# Designing a minibinder for a YolD-like protein

The target is a YolD-like family protein from Brevibacillus.

Target sequence: MGEKGAGEMTTKPAKVLAASRWGLPQPESLCFEKKEDERLVQQPVIEKSDREAFHYMIRDAGREDYGLSVVWWKPVKGNLGMVCSMWGAVKWIDAHERRIKMVNDEESQWIPMDRIVDVKS

Starting binder sequence: QNLSDRIASREYREEMRKIVHREAWRLHKEFGIDFRLLKYAVEVVDELDNLTEAFYRELVRLLRKLRDASPEEREEVIEEIVELLREVVSQ

Backbone model:
Amino acid sequence: MGEKGAGEMTTKPAKVLAASRWGLPQPESLCFEKKEDERLVQQPVIEKSDREAFHYMIRDAGREDYGLSVVWWKPVKGNLGMVCSMWGAVKWIDAHERRIKMVNDEESQWIPMDRIVDVKS
Amino acid sequence: QNLSDRIASREYREEMRKIVHREAWRLHKEFGIDFRLLKYAVEVVDELDNLTEAFYRELVRLLRKLRDASPEEREEVIEEIVELLREVVSQ
């Protein structure tokens, strides 16, 4: 019996730098946090071989239950959008709708597979 | 960081990043270690390409030490991890 109840812990994305409560510096040198208008881009073009590698990594992470960083493009206005990222578990792979559900302690996201631009593990 | 440390090659970096991701997720899920600290460690290795081999070895060593730590040892090991991350990010 499936429990698809509330896969919607969709909180608004906070502009939150990781681990500030541990006294760690803001990671400006890590992620090039910029003004929001500077972050809107057209959807990146991803090679077929990269897409297939990303899909393999996602399936593997879901099966072996390990953490994965996924980067995706989210449309905002017109043909422009912003690049988002999340570290978490692959909770669900919906092959019919061609999207994945990523979950961590802060958020839950449904990510269309055709908008994934990078996967790291 | 000592002066003889080498910047990790891409291949070394990719292998060590895999270990960091797996150890960090396990620490969070199985041992309840604070999510935001572990996310920070993962973000460091995801985003920086100029980290030394010594940094990766020490981070993995500390994550494994934390995994193996008793409850009363955990806070001390967490502090070691925080200090390592602070040092490399503040460079």

All structures and binding outcomes here are computed predictions, not measurements.

## Candidate 1

Q: Weaker or stronger: the binder with E43N, D46N and R86K?

A: Stronger, the prediction says, and all three changes carry forward. In binder helix 4, Arg86 only grazed the target, whereas Lys86 hydrogen-bonds to the backbone of target Trp22 and rests against Gly23. In helix 2, Asn43 brushes target Leu30, and Asn46 keeps the hydrogen bond to target Ser69 but loses a backbone one to Lys120. The new lysine contacts may help, though no single change can take the credit.

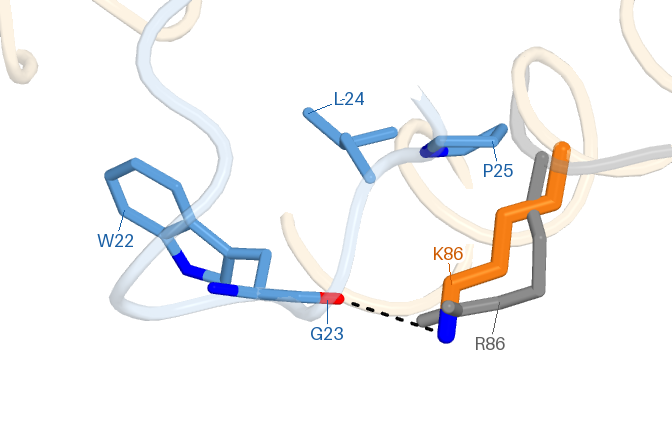
R86K beside target Trp22, Gly23, Leu24 and Pro25, with the old side chain gray, the new one orange and target residues blue. The close-ups each come from a single predicted structure, whose polar contacts are dashed; a bond that most other predictions lack is treated as absent in the text.

## Candidate 2

Q: I'm tempted to drop A24E, F35Y and I78L. Would I miss a better binder?

A: No, predicted binding falls sharply. Binder Glu24 and Tyr35 still touch target Trp87, with Tyr35 adding a hydrogen bond to target Asn104, and Leu78 still meets target Trp22. However, binder Lys86 loses its hold on target Trp22 and Gly23, and His21 its bond to target Gly67. A charge or hydroxyl crowded against Trp87 may be costly.

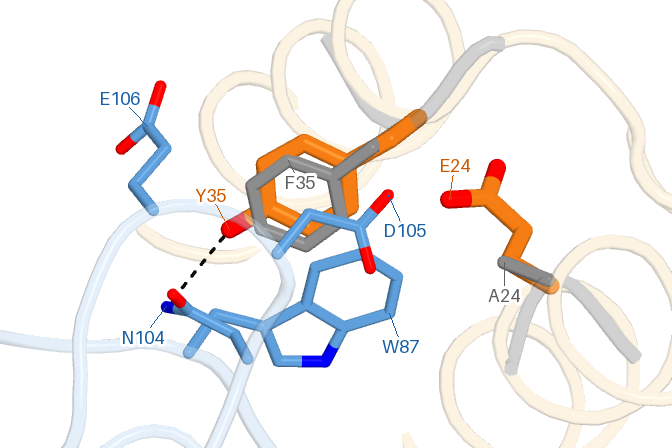
F35Y and A24E with target Trp87, Asn104, Asp105 and Glu106.

## Candidate 3

Q: Do V42F, N46H and V89M compromise binding relative to the best design so far?

A: Yes, severely in the prediction. Binder Phe42 extends from target Trp87 to Ser69, while His46 loses the Ser69 hydrogen bond and only skims target Lys120. Binder Met89 keeps target Pro25 and Leu30 but misses Pro27. Two new rings near Ser69 may be more than this spot can hold.

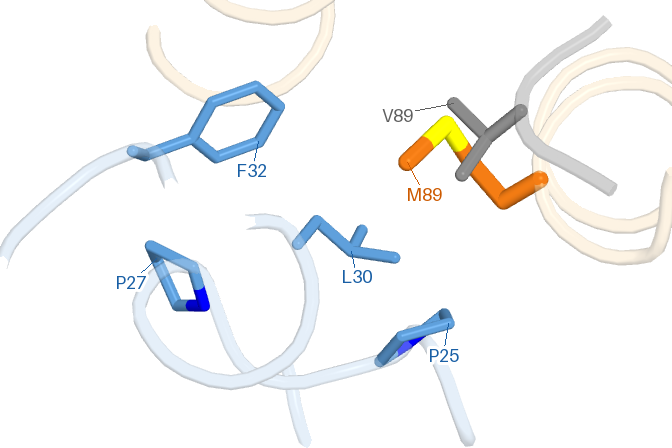
V89M with target Pro25, Pro27, Leu30 and Phe32.

## Candidate 4

Q: Is the binder with R36G expected to be weaker or stronger?

A: Neither, so Arg36 stays. This helix 2 arginine touched target Ala18 and formed a salt bridge with target Glu106, and glycine does neither. The bridge appears dispensable, perhaps because binder Lys39 also pairs with Glu106.

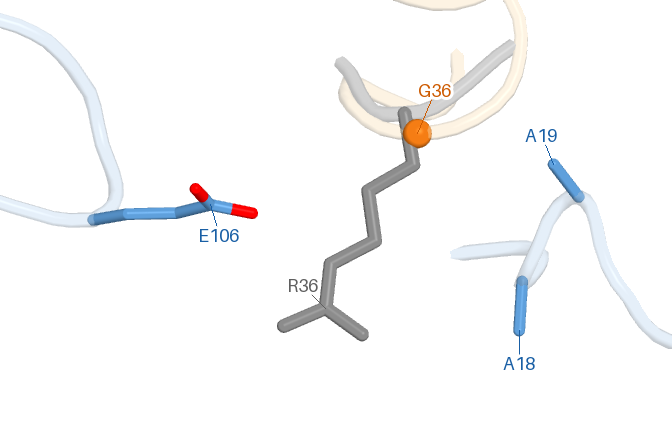
R36G with target Ala18, Ala19 and Glu106.

## Candidate 5

Q: If I skip F35L, N43Y and E75Q, do I pass up a better binder?

A: No, modelled binding declines. Binder Leu35 retains target Trp87, Asn104 and Glu106 but no longer reaches Asp105. Binder Tyr43 finds target Phe32, and position 75 stays clear of the target. Leucine may cover this patch less well than a flat phenyl ring, although the other changes could contribute.

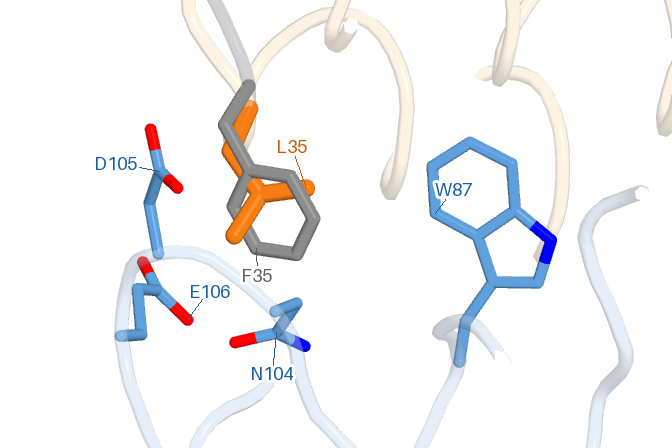
F35L with target Trp87, Asn104, Asp105 and Glu106.

## Candidate 6

Q: Do W25M, N46R and I78M set binding back?

A: Yes, the predicted loss is large, and the binder cannot be placed reliably. Previously, binder Trp25 lay across target Tyr66, Gly67 and Trp87 to Ala89, Asn46 bonded to target Ser69, and Ile78 touched target Trp22. Arginine at 46 could repel target Lys120, but without a trustworthy structure that is a guess.

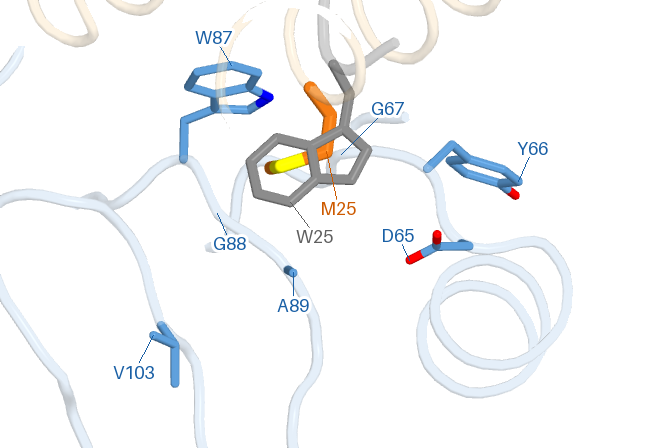
W25M with target Tyr66, Gly67, Trp87, Gly88 and Ala89.

## Candidate 7

Q: Weaker or stronger with E14R, R22E and V89T?

A: Neither, as modelled, and the changes are set aside. In binder helix 1, Arg14 gives up a faint contact with target Ser121, and Glu22 leaves target Tyr66. Binder Thr89, shaped much like valine, keeps target Pro25, Pro27 and Leu30. Binder His21 also loses its hydrogen bonds to target Gly67 and Trp87, so the contacts do not fully explain the tie.

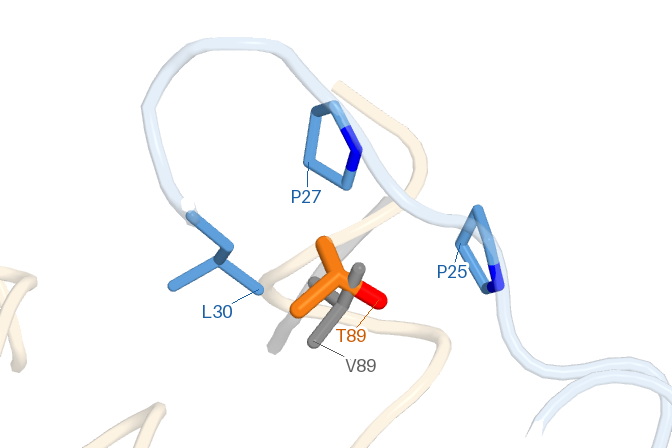
V89T with target Pro25, Pro27 and Leu30.

## Candidate 8

Q: Could I drop H21N without missing a better binder?

A: No, keep it: it is predicted to bind better and joins the best design so far. Like histidine, Asn21 in binder helix 1 hydrogen-bonds to target Trp87 and the Gly67 backbone and touches Ser121. Since the partners are unchanged, they do not explain the gain. The smaller amide may make the same bonds with less crowding.

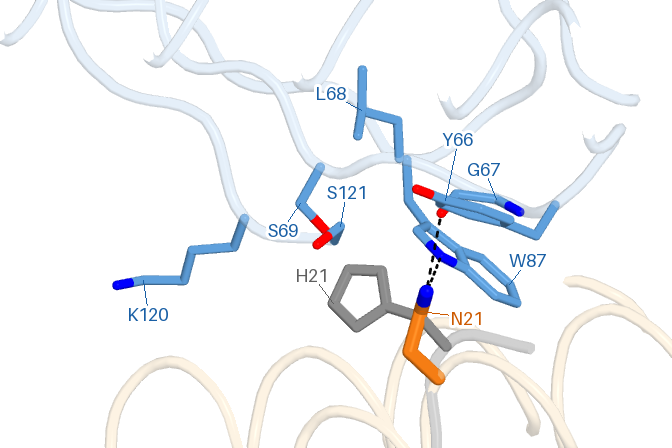
H21N with target Gly67, Ser69, Trp87 and Ser121.

## Candidate 9

Q: Is binding compromised by K18L, R22F and F35N?

A: Yes, heavily in the prediction, which yields no dependable complex. Binder Lys18 had only brushed target Ser121, and Arg22 had leaned on target Tyr66. Binder Phe35 had covered target Trp87 and Asn104 to Glu106, so swapping it for a small polar residue is a plausible cause, though not an isolated one.

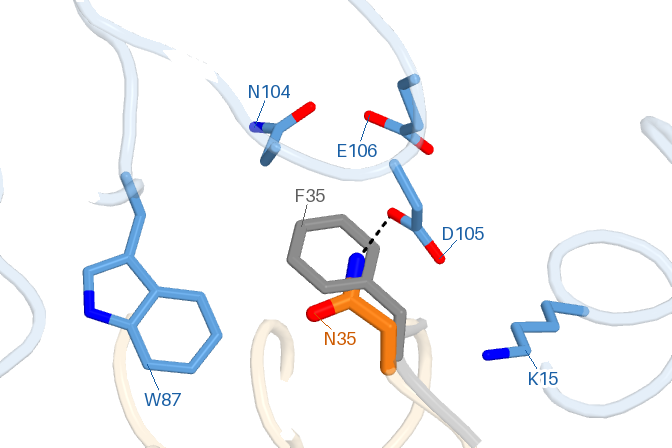
F35N with target Trp87, Asn104, Asp105 and Glu106.

## Candidate 10

Q: Do A24S, K39A and V82A make the binder weaker or stronger?

A: Neither, by the computed result, so they are not kept. Binder Ser24 and Ala39 still touch target Trp87, but the salt bridge from position 39 to target Glu106 disappears. Binder Ala82 keeps target Trp22 and loses Leu24. Small side chains seem acceptable at these positions, at least together.

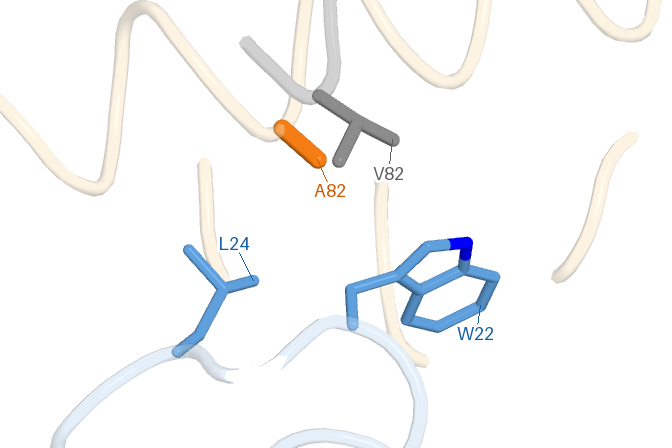
V82A with target Trp22 and Leu24.

## Candidate 11

Q: I'm tempted to drop F35Y, L37Q and V89F. Would that cost me a better binder?

A: No, predicted binding is far weaker. Binder Tyr35 adds hydrogen bonds to target Asn104 and the Trp87 backbone. Gln37 replaces leucine's nonpolar contact on target Trp22 with bonds to that residue and Ser20. Binder Phe89 moves from target Pro25 to Pro27 and Leu30, and the whole binder settles differently. The new hydrogen bonds may not repay the cost of taking polar groups out of water.

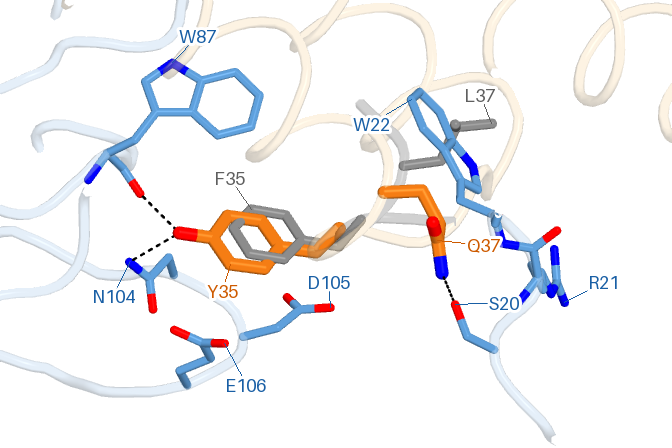
F35Y and L37Q with target Ser20, Arg21, Trp22, Trp87 and Asn104.

## Candidate 12

Q: Does N46D compromise binding relative to the best design so far?

A: No, it is predicted to match it, and Asn46 stays. Binder Asp46 only grazes target Ser69 and Lys120, but binder Arg17 picks up hydrogen bonds to Ser69 and the Lys120 backbone, which may compensate. This return to the starting residue suggests that D46N was not the main source of candidate 1's gain.

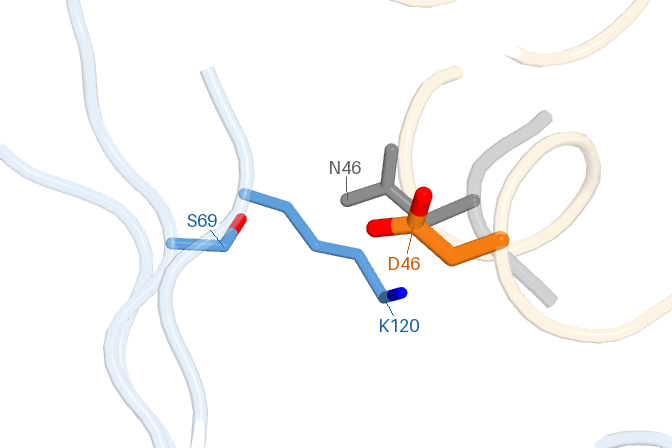
N46D with target Ser69 and Lys120.

## Candidate 13

Q: Weaker or stronger: the binder with R22F, W25T and L85W?

A: Much weaker, in the model. Binder Phe22 loses target Tyr66. Thr25 keeps Tyr66 and hydrogen-bonds to the target Gly67 backbone, but gives up Trp87 to Ala89. Binder Trp85 presses on target Leu24, which leucine only brushed. Helix 1 covers less of the target, yet either new aromatic residue could equally be responsible.

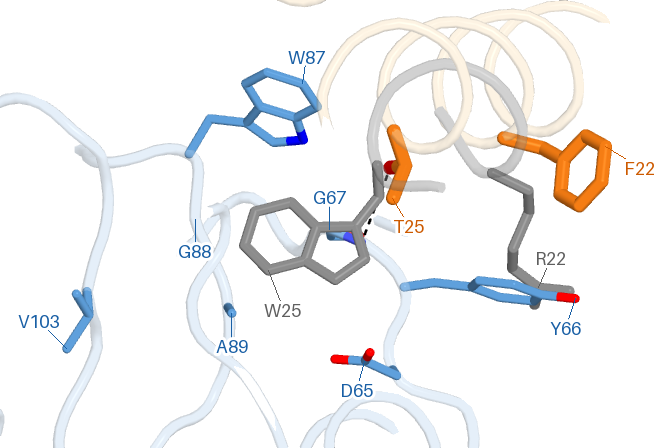
W25T and R22F with target Tyr66, Gly67, Trp87, Gly88 and Ala89.

## Candidate 14

Q: Would leaving out V44Q mean missing a better binder?

A: No, computed binding declines. Neither residue at this helix 2 position makes lasting contact with the target, so the effect is probably indirect. Binder Asn21 trades its bonds to target Gly67 and Trp87 for a different arrangement involving Ser69 and Trp87, and Arg17 leaves target Lys120. Valine may help hold the binder's helices in position.

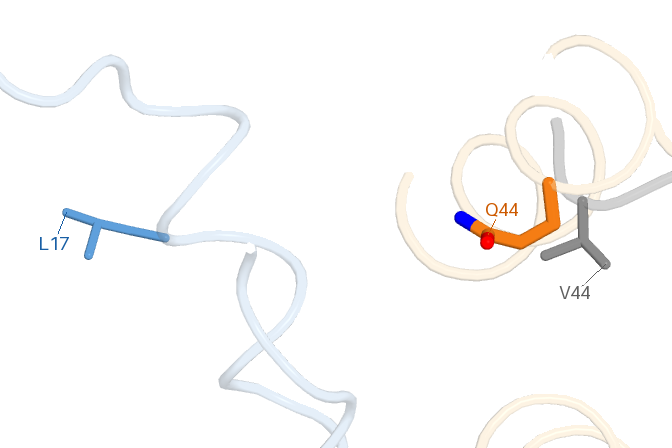
V44Q with target Leu17.

## Candidate 15

Q: Does L38I compromise binding?

A: Yes, predicted binding is weaker. Both residues sit in binder helix 2 against target Trp87, so the contacts alone do not explain it. Isoleucine branches closer to the backbone, which may suit the helix or the tryptophan ring less well despite its similar size.

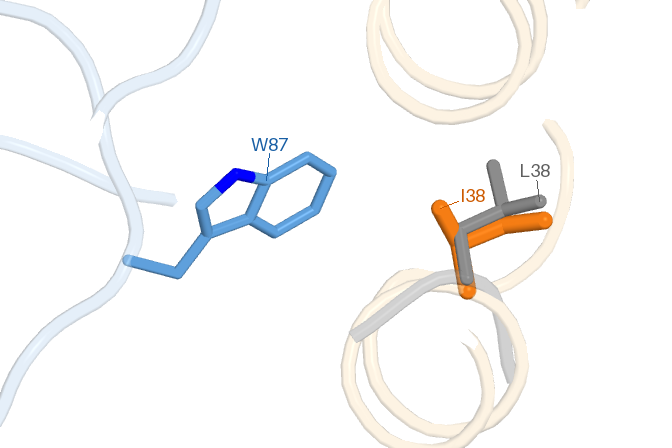
L38I with target Trp87.

## Candidate 16

Q: With N21H, I78L and V82M, is the binder weaker or stronger?

A: Weaker, as predicted by the model. Binder His21 keeps the hydrogen bonds to target Gly67 and Trp87 and also touches Ser69. In helix 4, Leu78 and Met82 both lose target Trp22, though Met82 retains Leu24. Undoing the favorable H21N probably contributes, and uncovering Trp22 may add to the loss.

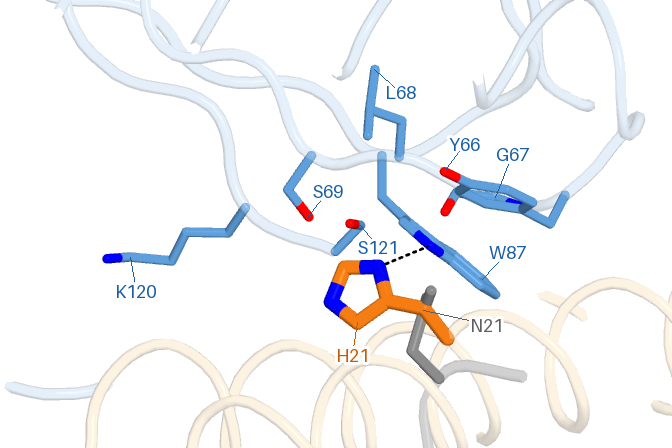
N21H with target Gly67, Ser69, Trp87 and Ser121.

## Candidate 17

Q: I'm inclined to drop N21E, A24D and N46Q. Would I lose a better binder?

A: No, expected binding drops steeply, with no credible bound arrangement. Binder Asn21 and Ala24 both lay against target Trp87, and Asn46 bonded to target Ser69. Two carboxylates beside Trp87 may be hard to accommodate, and glutamate lacks asparagine's hydrogen-bond donor for a backbone carbonyl. The longer Gln46 could also contribute.

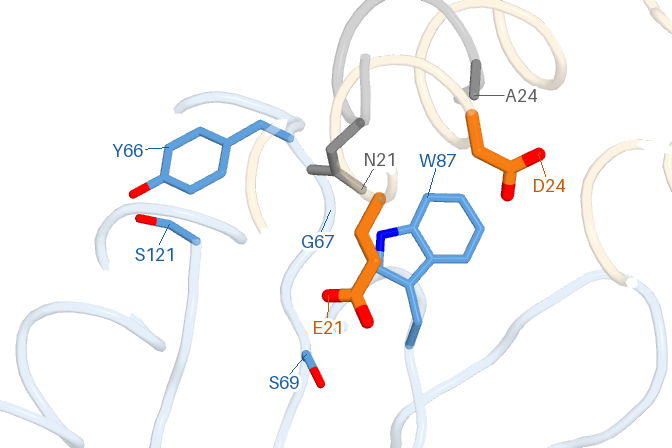
N21E and A24D with target Gly67, Ser69, Trp87 and Ser121.

## Candidate 18

Q: Does W25S compromise binding relative to the best design so far?

A: No, the prediction is about level, and Trp25 stays. Binder Ser25 gives up target Trp87 to Ala89 but keeps Tyr66 and hydrogen-bonds to the Gly67 backbone. Binder Lys29 adds a bond to the backbone of target Asp65. These bonds may offset the lost ring, so the absence of Trp25 cannot by itself explain candidates 6 and 13.

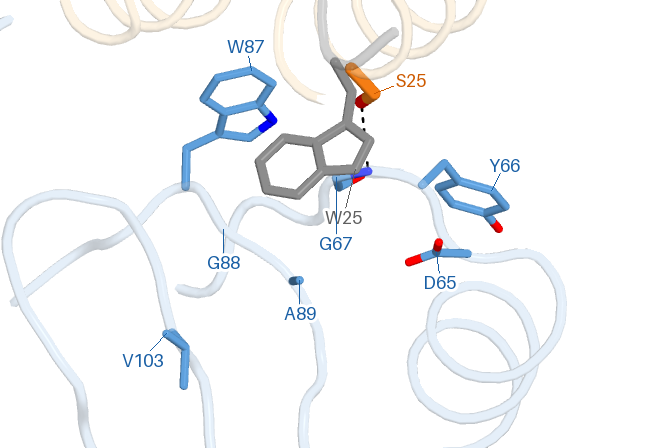
W25S with target Asp65, Tyr66, Gly67, Trp87 and Ala89.

## Candidate 19

Q: Weaker or stronger with K39L, E47I and V89E?

A: Neither, in the prediction, so they are not adopted. Binder Leu39 keeps target Trp87 without the salt bridge to Glu106. Binder Ile47 and Glu89 lose target Leu30 and Pro25, respectively. The binder repositions, Tyr40 loses its bond to the target Pro25 backbone, and Arg17 approaches the like charge of target Lys120. The contacts do not explain why these losses cost so little.

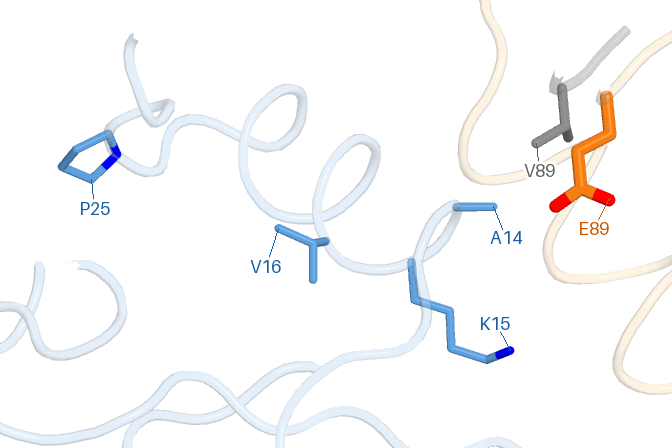
V89E with target Ala14, Lys15, Val16 and Pro25.

## The resulting design

The best design overall is candidate 8, which carries H21N, E43N, D46N and R86K. It is predicted to bind far better than the starting design, with a confidently modelled interface.

Final binder sequence: QNLSDRIASREYREEMRKIVNREAWRLHKEFGIDFRLLKYAVNVVNELDNLTEAFYRELVRLLRKLRDASPEEREEVIEEIVELLKEVVSQ

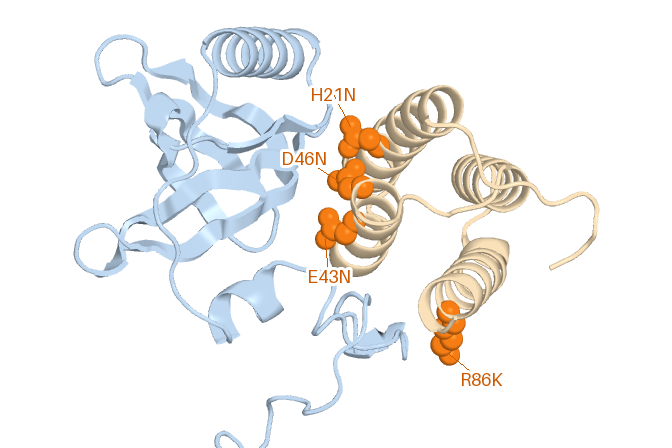
The final complex, with the target pale blue, the binder pale orange and side chains that differ from the start as orange spheres.

## What this target wants

The predictions favor a binder that fits closely around two target tryptophans. At target Trp87, binder Ala24, Phe35, Leu38 and Val42 supply nonpolar contact, while Asn21 hydrogen-bonds to Trp87 and the Gly67 backbone. Single changes support asparagine over histidine at 21 and leucine over isoleucine at 38. Every replacement of Phe35, and every acidic residue at 24, came with weaker predicted binding, though always alongside other changes.

At target Trp22 and its neighboring loop, the favored design uses binder Leu37, Ile78 and Val82, with Tyr40 bonding to the target Pro25 backbone and Lys86 beside target Gly23. Near target Ser69 and Lys120, binder position 46 appears to suit a short polar residue, either asparagine or aspartate. Histidine, arginine and glutamine there appeared only in combinations with large predicted losses. Binder Val44 is worth keeping even though it lies off the interface.

The model is more forgiving of serine at binder position 25, of varied residues at 89, and of losing either salt bridge to target Glu106. Overall, the predictions favor preserving shape around the tryptophans, and avoiding extra bulk or polar groups there merely to add contacts.